Nanobody variants against a ThiF family adenylyltransferase

The nanobody covers a patch of a ThiF family adenylyltransferase made of helical segments and neighbouring loops, where aromatic and aliphatic side chains lie among polar ones. All structures and binding outcomes described here come from computation, not from measurement.

Target sequence: MESYIQGHKVAINALDFSTDIPLVFDRICQKHNIMVLHPYNLGWGGLVTVIAPDSLSLDSLIKPNEEFNEIKIVKYFSNYLKFWGHPQKWIDEILEEYCNEKEKLSPPQLSVGSWIVAGMCTHLLFKIATKREIKKFPEFYFSSINTD

Starting nanobody: QVQLVESGGGLVQTGGSLRLSCAASGRTSSIYATGWFRQAPGKEREFVSSIFTYNDNTFYANSVKGRFTISRDNAKNTVYLQMNSLKAEDTAVYYCAAMAGLTFDIDNEDEYDYWGQGTQVTVSS

Co-folded model of the target and the binder:
């Protein structure tokens, strides 16, 4: 886990969100004017969001009396896509399987999803380094050959 | 906590206009979205419109799109619903609601944590 990256412009947080640690890392980065890329390997697709110093943070997804976990993040994005007419039924099916199993199970980690998010992060690093406009949380980037 | 007070309801003729207001007080910094729901007699409460606090993005049910406009006045902590071209089917109690956690499940009333007491809108011919 990256605990502190002073003097850098960008960090990548690919940690499991089974505990509170990723939120603390993001908060520290925001305080130090560091952008954080959050890749999510969804198996047949990939999703990346950016926590910027001036953006909302992932704790905005937590209601009073709720614990944070990565399922809430993926549910948020799935509902966003569904609302704008881009439902991803295969993501909903993965979420149902994950919710029905024991805790500590992550969403499926296919090599397809890993290559997709690696490419997206590389492209985002280029855009940040060249000061181009990027989407920030609560917006995100999503890519998959699956379309429905 | 957060308190929401609706105002601006009343009786209006078909084709007319009405503007509802929702004033928020308390810990308003914890609100990520404010929306409107309505309930006609004998029907379930249904989503009408919402607006995100962080970027003012707006959302509408298909039944009101193009006729209703939601807006926000940051300085007054107030959200407005401008209702134009009103129809008899718009007759309902209109509720203001607010989210304490960001979610894009915006038409699910269970995701709204604070509710006003409602204001009656009656559209007559």
């Amino acid at each position: 886990m990256e605990s502190y990256i002073q003097g850098h412009k960008v960090a990548i947080n690919a940690l499991d969100f089974s505990t509170d640690i990723p939120l603390v890392f993001d908060r520290i980065c925001q305080k130090h004017n560091i952008m954080v890329l959050h890749p999510y390997n969804l198996g047949w697709g990939g999703l990346v969001t950016v926590i910027a110093p001036d953006s909302l943070s992932l704790d905005s997804l937590i209601k009073p009396n709720e614990e944070f976990n990565e399922i809430k993040i993926v549910k948020y994005f799935s509902n966003y896509l569904k609302f704008w007419g881009h439902p991803q039924k295969w993501i909903d099916e993965i979420l149902e399987e994950y919710c029905n199993e024991k805790e500590k199970l992550s969403p499926p980690q296919l090599s397809v999803g890993s290559w997709i998010v690696a490419g997206m992060c590389t492209h985002l690093l280029f855009k940040i380094a060249t000061k181009r406009e990027i989407k920030k949380f609560p917006e995100f980037y999503f890519s998959s050959i699956n379309t429905d | 906590q957060v308190q929401l007070v609706e105002s601006g309801g009343g009786l209006v003729q078909t084709g007319g206009s009405l503007r509802l207001s929702c004033a928020a007080s308390g810990r308003t910094s914890s609100i990520y979205a404010t929306g409107w729901f309505r309930q006609a007699p004998g029907k379930e409460r249904e989503f009408v419109s919402s607006i995100f606090t962080y970027n003012d993005n707006t959302f509408y049910a298909n039944s009101v799109k193009g006729r209703f406009t939601i807006s926000r006045d940051n300085a007054k902590n107030t959200v407005y619903l401008q209702m134009n071209s009103l129809k008899a089917e718009d007759t309902a109690v209109y509720y203001c609601a607010a989210m304490a956690g960001l979610t894009f499940d915006i038409d699910n009333e269970d995701e709204y944590d604070y509710w006003g007491q409602g204001t009656q809108v009656t559209v007559s011919s």

Residues are numbered sequentially along each chain, not by an antibody scheme. Every substitution is in the nanobody, and each variant is made from, and compared with, the best design so far.

1. What do G101→E + T103→W + E111→Q, all in CDR3, do to the starting design? The variant is expected to be a weaker binder and is set aside. Originally, G101 grazes the target's S60, I62 and K63, T103 brushes its Y76, and E111 makes a salt bridge and a backbone hydrogen bond with its K63. The variant cannot be placed reliably, so its contacts are unknown. Glutamine cannot keep a salt bridge, and the larger residues may crowd the loop, but these effects cannot be separated.

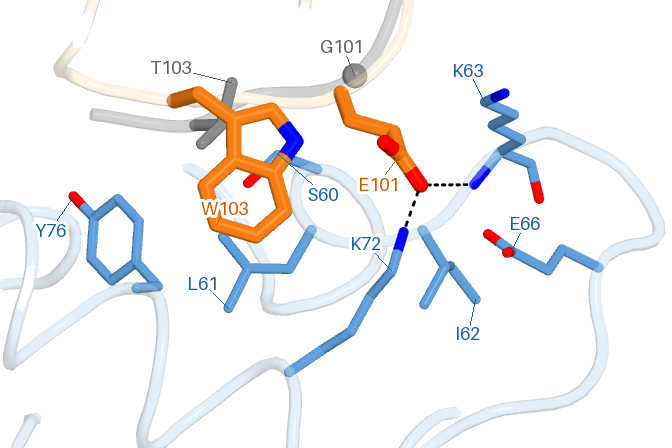
G101→E and T103→W are shown near the target's S60, I62, K63 and Y76, with old side chains gray, new ones orange and target residues blue. Dashes in these pictures mark polar contacts in a single prediction; a bond that most other predictions lack is treated as absent in the text.

2. How does Y32→L + Y54→E + T103→P fare, with a substitution in each CDR? A much weaker binder is expected, and the starting design stays. There, Y32 rests against the target's L56 and S60, and Y54 against its L56 and P138. No dependable model of the new complex emerges. Glutamate plausibly suits these nonpolar neighbours poorly, and proline may restrict the shape of CDR3.

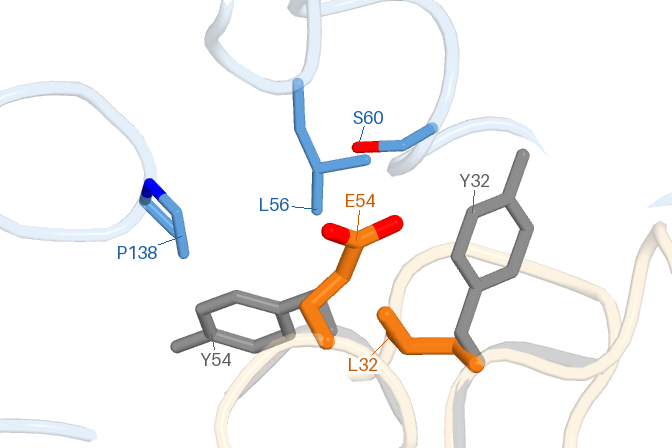
Y54→E and Y32→L are laid onto the earlier design's pose beside the target's L56, S60 and P138.

3. What follows from F59→Y in CDR2 + L102→Y + F104→S + D113→L in CDR3? This variant is expected to bind far more weakly and is dropped. In the starting design, F59 meets the target's F83 and W84, and D113 forms a salt bridge with its K63. L102 lies against the target's S60, L61, Y76 and P138, with a backbone-to-backbone hydrogen bond to S60, while F104 sits among its Y76, N79, Y80 and F83. The variant's position is uncertain, but losing both an aromatic ring and a charge pair could be costly.

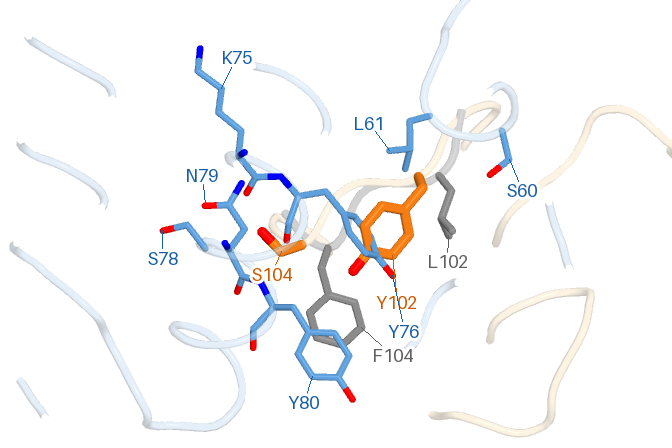
L102→Y and F104→S are laid onto the earlier design's pose near the target's S60, L61, Y76, N79 and Y80.

4. What about Y32→Q in CDR1 + D56→S in CDR2? The result is expected to be a much stronger binder, and it becomes the best design so far. Q32 keeps the contact with the target's S60 but not with its L56, and nanobody position 56 has no lasting contact before or after. F59 also loses the target's W84, and L102 no longer nestles against its S60 and L61, though the backbone hydrogen bond remains. These contacts do not explain the gain.

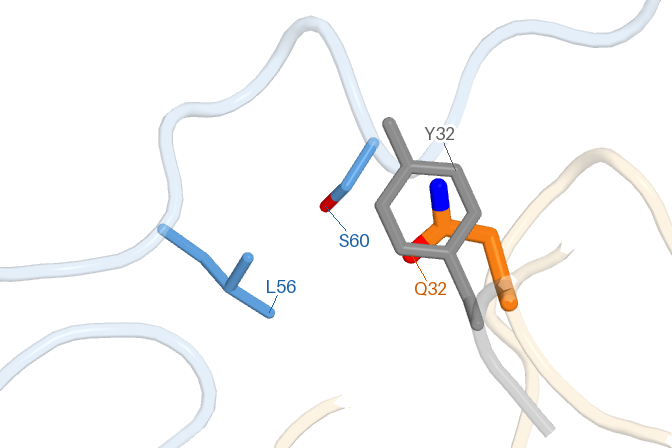
Y32→Q is shown with the target's L56 and S60.

5. How does the design respond to L102→Q + T103→Y + F104→W in CDR3? It is expected to become a far weaker binder, so none of these is kept. Beforehand, L102 touches the target's Y76 and P138, and F104 its Y76, Y80, F83 and W84. The variant has no trustworthy placement. A polar amide may be a poor stand-in for leucine, and adjacent large rings may not fit.

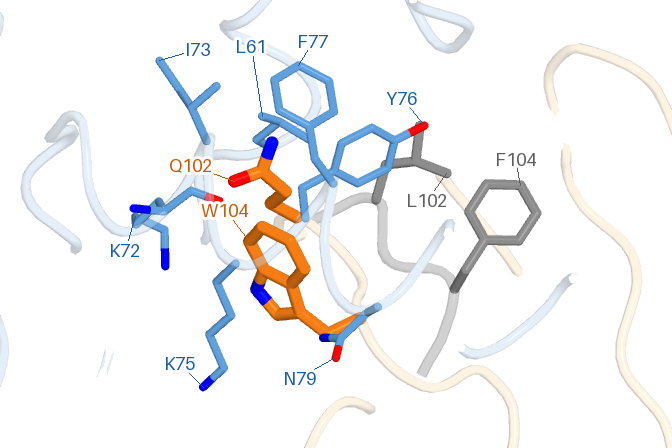
F104→W and L102→Q are laid onto the earlier design's pose near the target's L61, Y76, F77 and N79.

6. What is the effect of L102→A + Y114→F, both in CDR3? Binding is expected to be much weaker, and the variant is discarded. A102 touches the target's L61 and Y76 but loses P138 and the hydrogen bond to S60, while position 114 loses a faint contact with the target's P64. The nanobody shifts: F52 reaches the target's F83 and W84, and Y54 its Y80, but Q32, Y54 and A100 leave S60, L56 and P64, respectively. Leucine's bulk may help hold the loop in place.

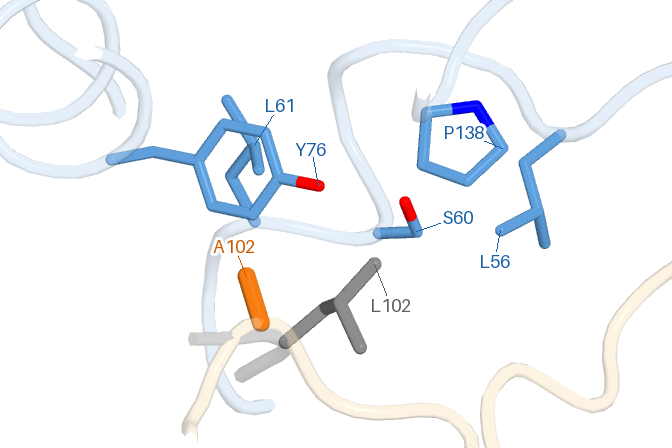
L102→A is shown with the target's L56, S60, L61, Y76 and P138.

7. Where does N57→Q in CDR2 + G101→A + D107→E in CDR3 lead? This one is expected to be a stronger binder, and all its substitutions carry forward. Where glycine only grazed the target, A101 settles against its L61 and I62. Q57 now brushes the target's W84, and position 107 still has no regular partner. A100 moves from the target's P64 to its K63, and E111 loses both bonds to that lysine. Alanine's methyl group may fill a small gap, though its contribution is not isolated.

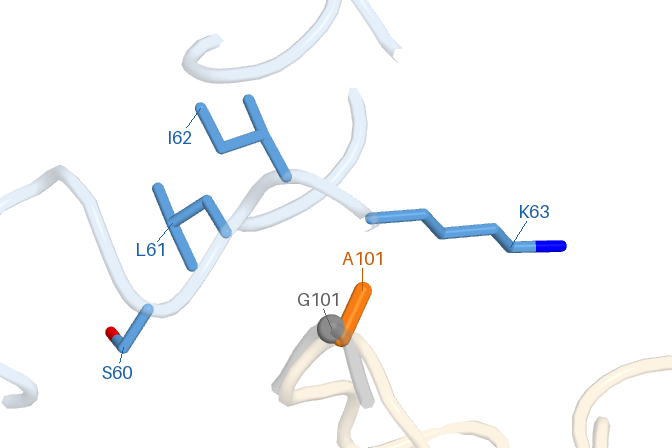
G101→A is shown with the target's S60, L61, I62 and K63.

8. What happens with Q57→I in CDR2 + T103→L in CDR3? The expectation is a far weaker binder, so the previous design stands. I57 lies more firmly against the target's W84, while L103 skims its K63 instead of Y76 and N79. F52, A100 and F104 gain the target's F83, P64 and N79, respectively, but Q32, Y54 and A100 lose its S60, L56 and K63. The added nonpolar bulk appears to rearrange the interface, though the contacts leave the size of the drop unexplained.

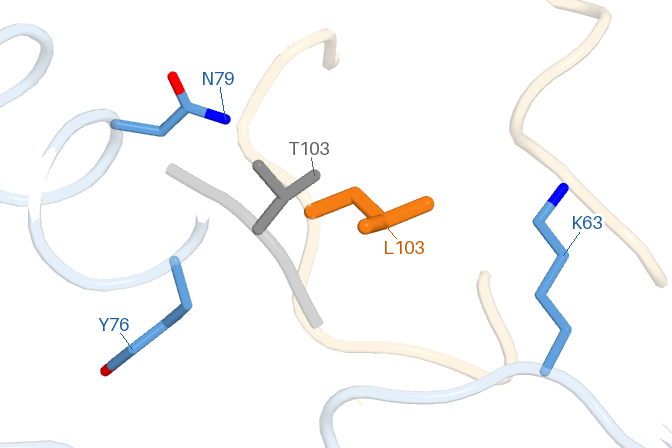
T103→L is shown with the target's K63, Y76 and N79.

9. How does A33→G + T53→A + D105→L + N108→D, spread over all the CDRs, compare? A stronger binder is expected, and this becomes the best design so far. D105 only brushed the target's N79, whereas L105 rests against it. The other positions make no consistent contact in either form. An uncharged side chain may sit more easily beside this aromatic-rich helix, but the other substitutions could also help by shaping the loops.

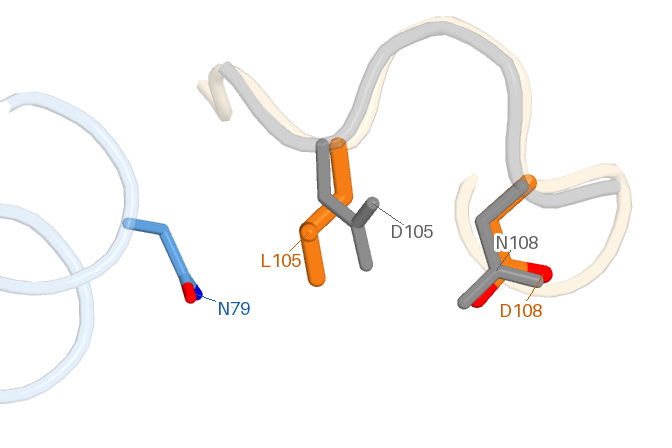
D105→L and N108→D are shown with the target's N79.

10. What comes of Q57→W in CDR2 + A101→Y + L102→N + F104→L in CDR3? The variant is expected to be a much weaker binder and is not retained. A101 had fitted against the target's L61, I62 and K63, with L102 and F104 covering the nearby aromatic surface. No reliable complex is obtained. Tyrosine may be too large for alanine's space, and asparagine and leucine offer less nonpolar surface than the residues they replace.

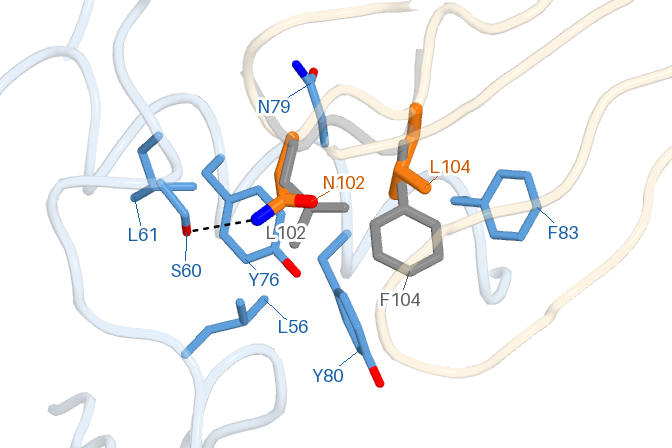
L102→N and F104→L are shown near the target's S60, L61, Y76, Y80 and F83.

11. And Q32→K + A53→S + Q57→N + F104→G, again across all the CDRs? Far weaker binding is expected, leaving the best design so far unchanged. G104 only skims the target's Y76, N79 and Y80, and L102 loses Y76. K32 still meets the target's S60, and S53 stays uninvolved. N57 hydrogen-bonds to the target's Y80 and touches its E139, while F52 and N55 reach its P138 and F59 its Y80. These gains apparently cannot make up for the missing ring.

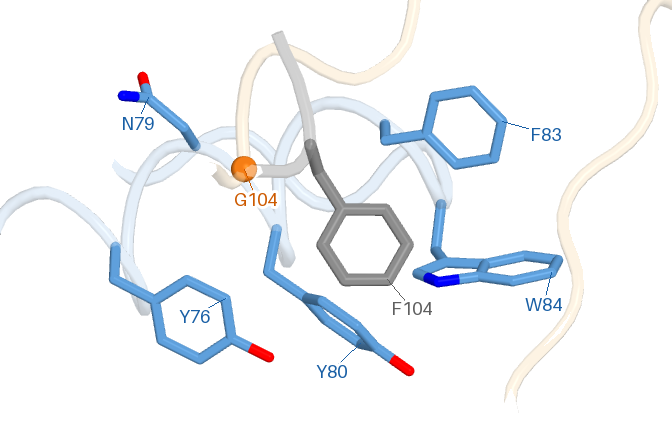
F104→G is shown with the target's Y76, N79, Y80, F83 and W84.

12. What does Y54→M in CDR2 + L102→F + D113→R + Y114→R in CDR3 bring? It is expected to make a much weaker binder, and the variant is dropped. Previously, Y54 and L102 both touch the target's P138, and D113 pairs with its K63. Where the variant sits is unresolved. Arginines near that lysine could turn attraction into repulsion, and phenylalanine may not fit leucine's space.

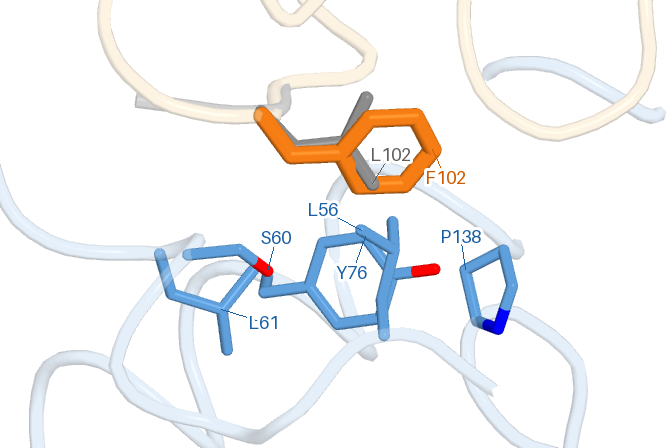
L102→F is shown with the target's L56, S60, L61, Y76 and P138.

13. How does F59→L in CDR2 + L102→A + F104→Y in CDR3 turn out? This combination is expected to bind far more weakly and is not carried forward. L59 still meets the target's F83, and Y104 stays among the aromatic residues, exchanging the target's W84 for N79 as Q57 closes on W84. A102 keeps the backbone hydrogen bond to the target's S60 but loses its Y76 and P138. That lost side-chain contact is a plausible cause, echoing variant 6.

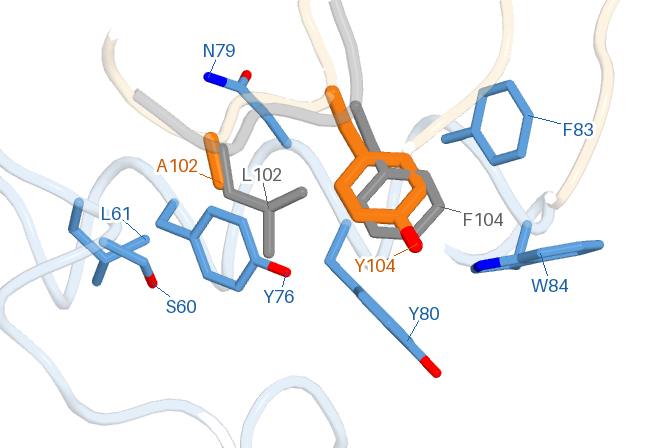
F104→Y and L102→A are shown with the target's S60, L61, Y76, Y80, F83 and W84.

14. What do the conservative CDR3 substitutions I106→V + D110→E do? The variant is expected to be a weaker binder, so the earlier residues stay. I106 reaches the target's F83, while the shorter valine makes no lasting contact. D110 has a backbone hydrogen bond to the target's K63, which E110 merely brushes. Either loss could matter.

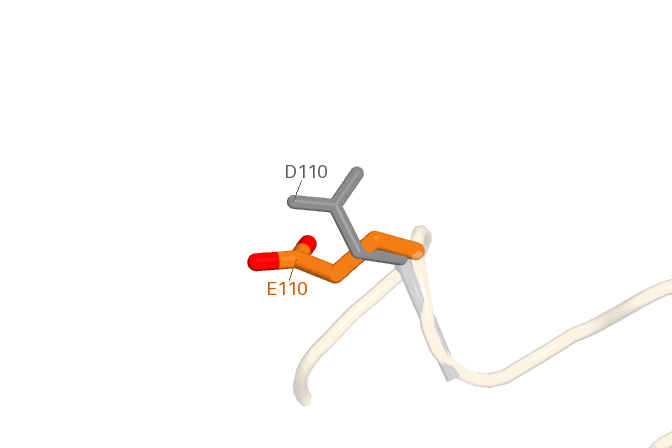
D110→E is shown, with no target residue close enough to be drawn.

15. What results from F104→Y + L105→M in CDR3? It is expected to be about as strong a binder as the best design so far, which stays in place. Y104 keeps phenylalanine's contacts with the target's Y76, Y80, F83 and W84, and M105 rests on its N79 as leucine did. Tyrosine thus seems tolerated, suggesting that the drop in variant 13 owes more to L102→A or F59→L.

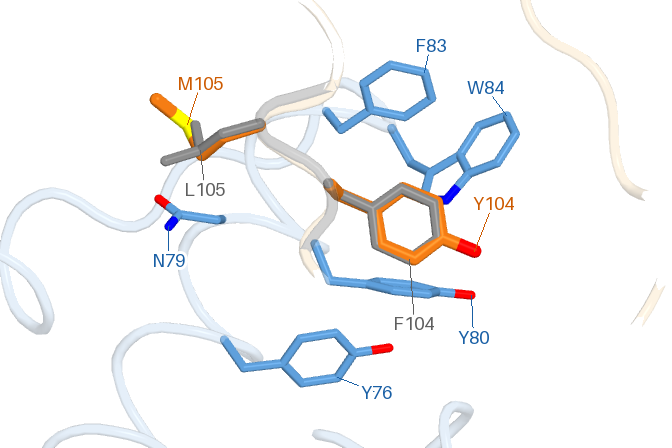
F104→Y and L105→M are shown with the target's Y76, N79, Y80, F83 and W84.

The best design overall is variant 9, which carries Y32→Q + A33→G + T53→A + D56→S + N57→Q + G101→A + D105→L + D107→E + N108→D. Its interface is modelled with confidence, and it is expected to be a much stronger binder than the starting nanobody.

Final nanobody: QVQLVESGGGLVQTGGSLRLSCAASGRTSSIQGTGWFRQAPGKEREFVSSIFAYNSQTFYANSVKGRFTISRDNAKNTVYLQMNSLKAEDTAVYYCAAMAALTFLIEDEDEYDYWGQGTQVTVSS

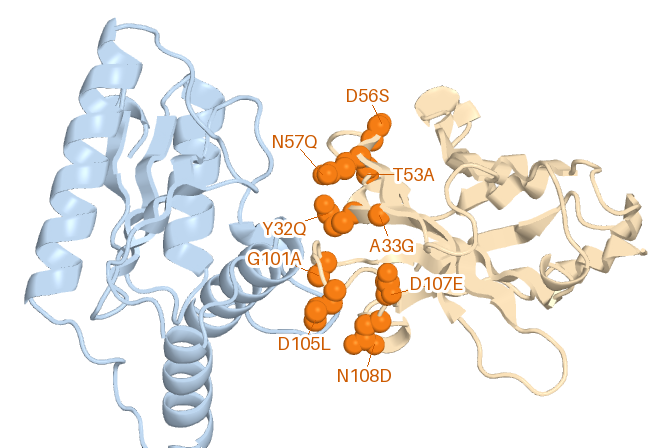
The final complex is shown with the target pale blue, the nanobody pale orange and side chains that differ from the start as orange spheres.

The predictions favor an interface carried mainly by CDR3. Nanobody position 101 suits a small alanine against the target's L61, I62 and K63. Position 102 suits leucine against the target's Y76 and P138, with its backbone bonded to S60. At 104, phenylalanine or tyrosine fits among the target's Y76, Y80, F83 and W84, supported by leucine or methionine at 105 beside N79 and isoleucine at 106 on F83. The favored design also keeps D110 and D113 by the target's K63. Around the edge, Q32 meets the target's S60, Y54 its L56 and P138, F59 its F83, and A100 its P64.

The predictions argue against replacing L102 or T103, shrinking the ring at 104, putting large residues at 101, or removing the negative charge at 113. Because every variant combines substitutions, these preferences are inferences from patterns, not isolated effects.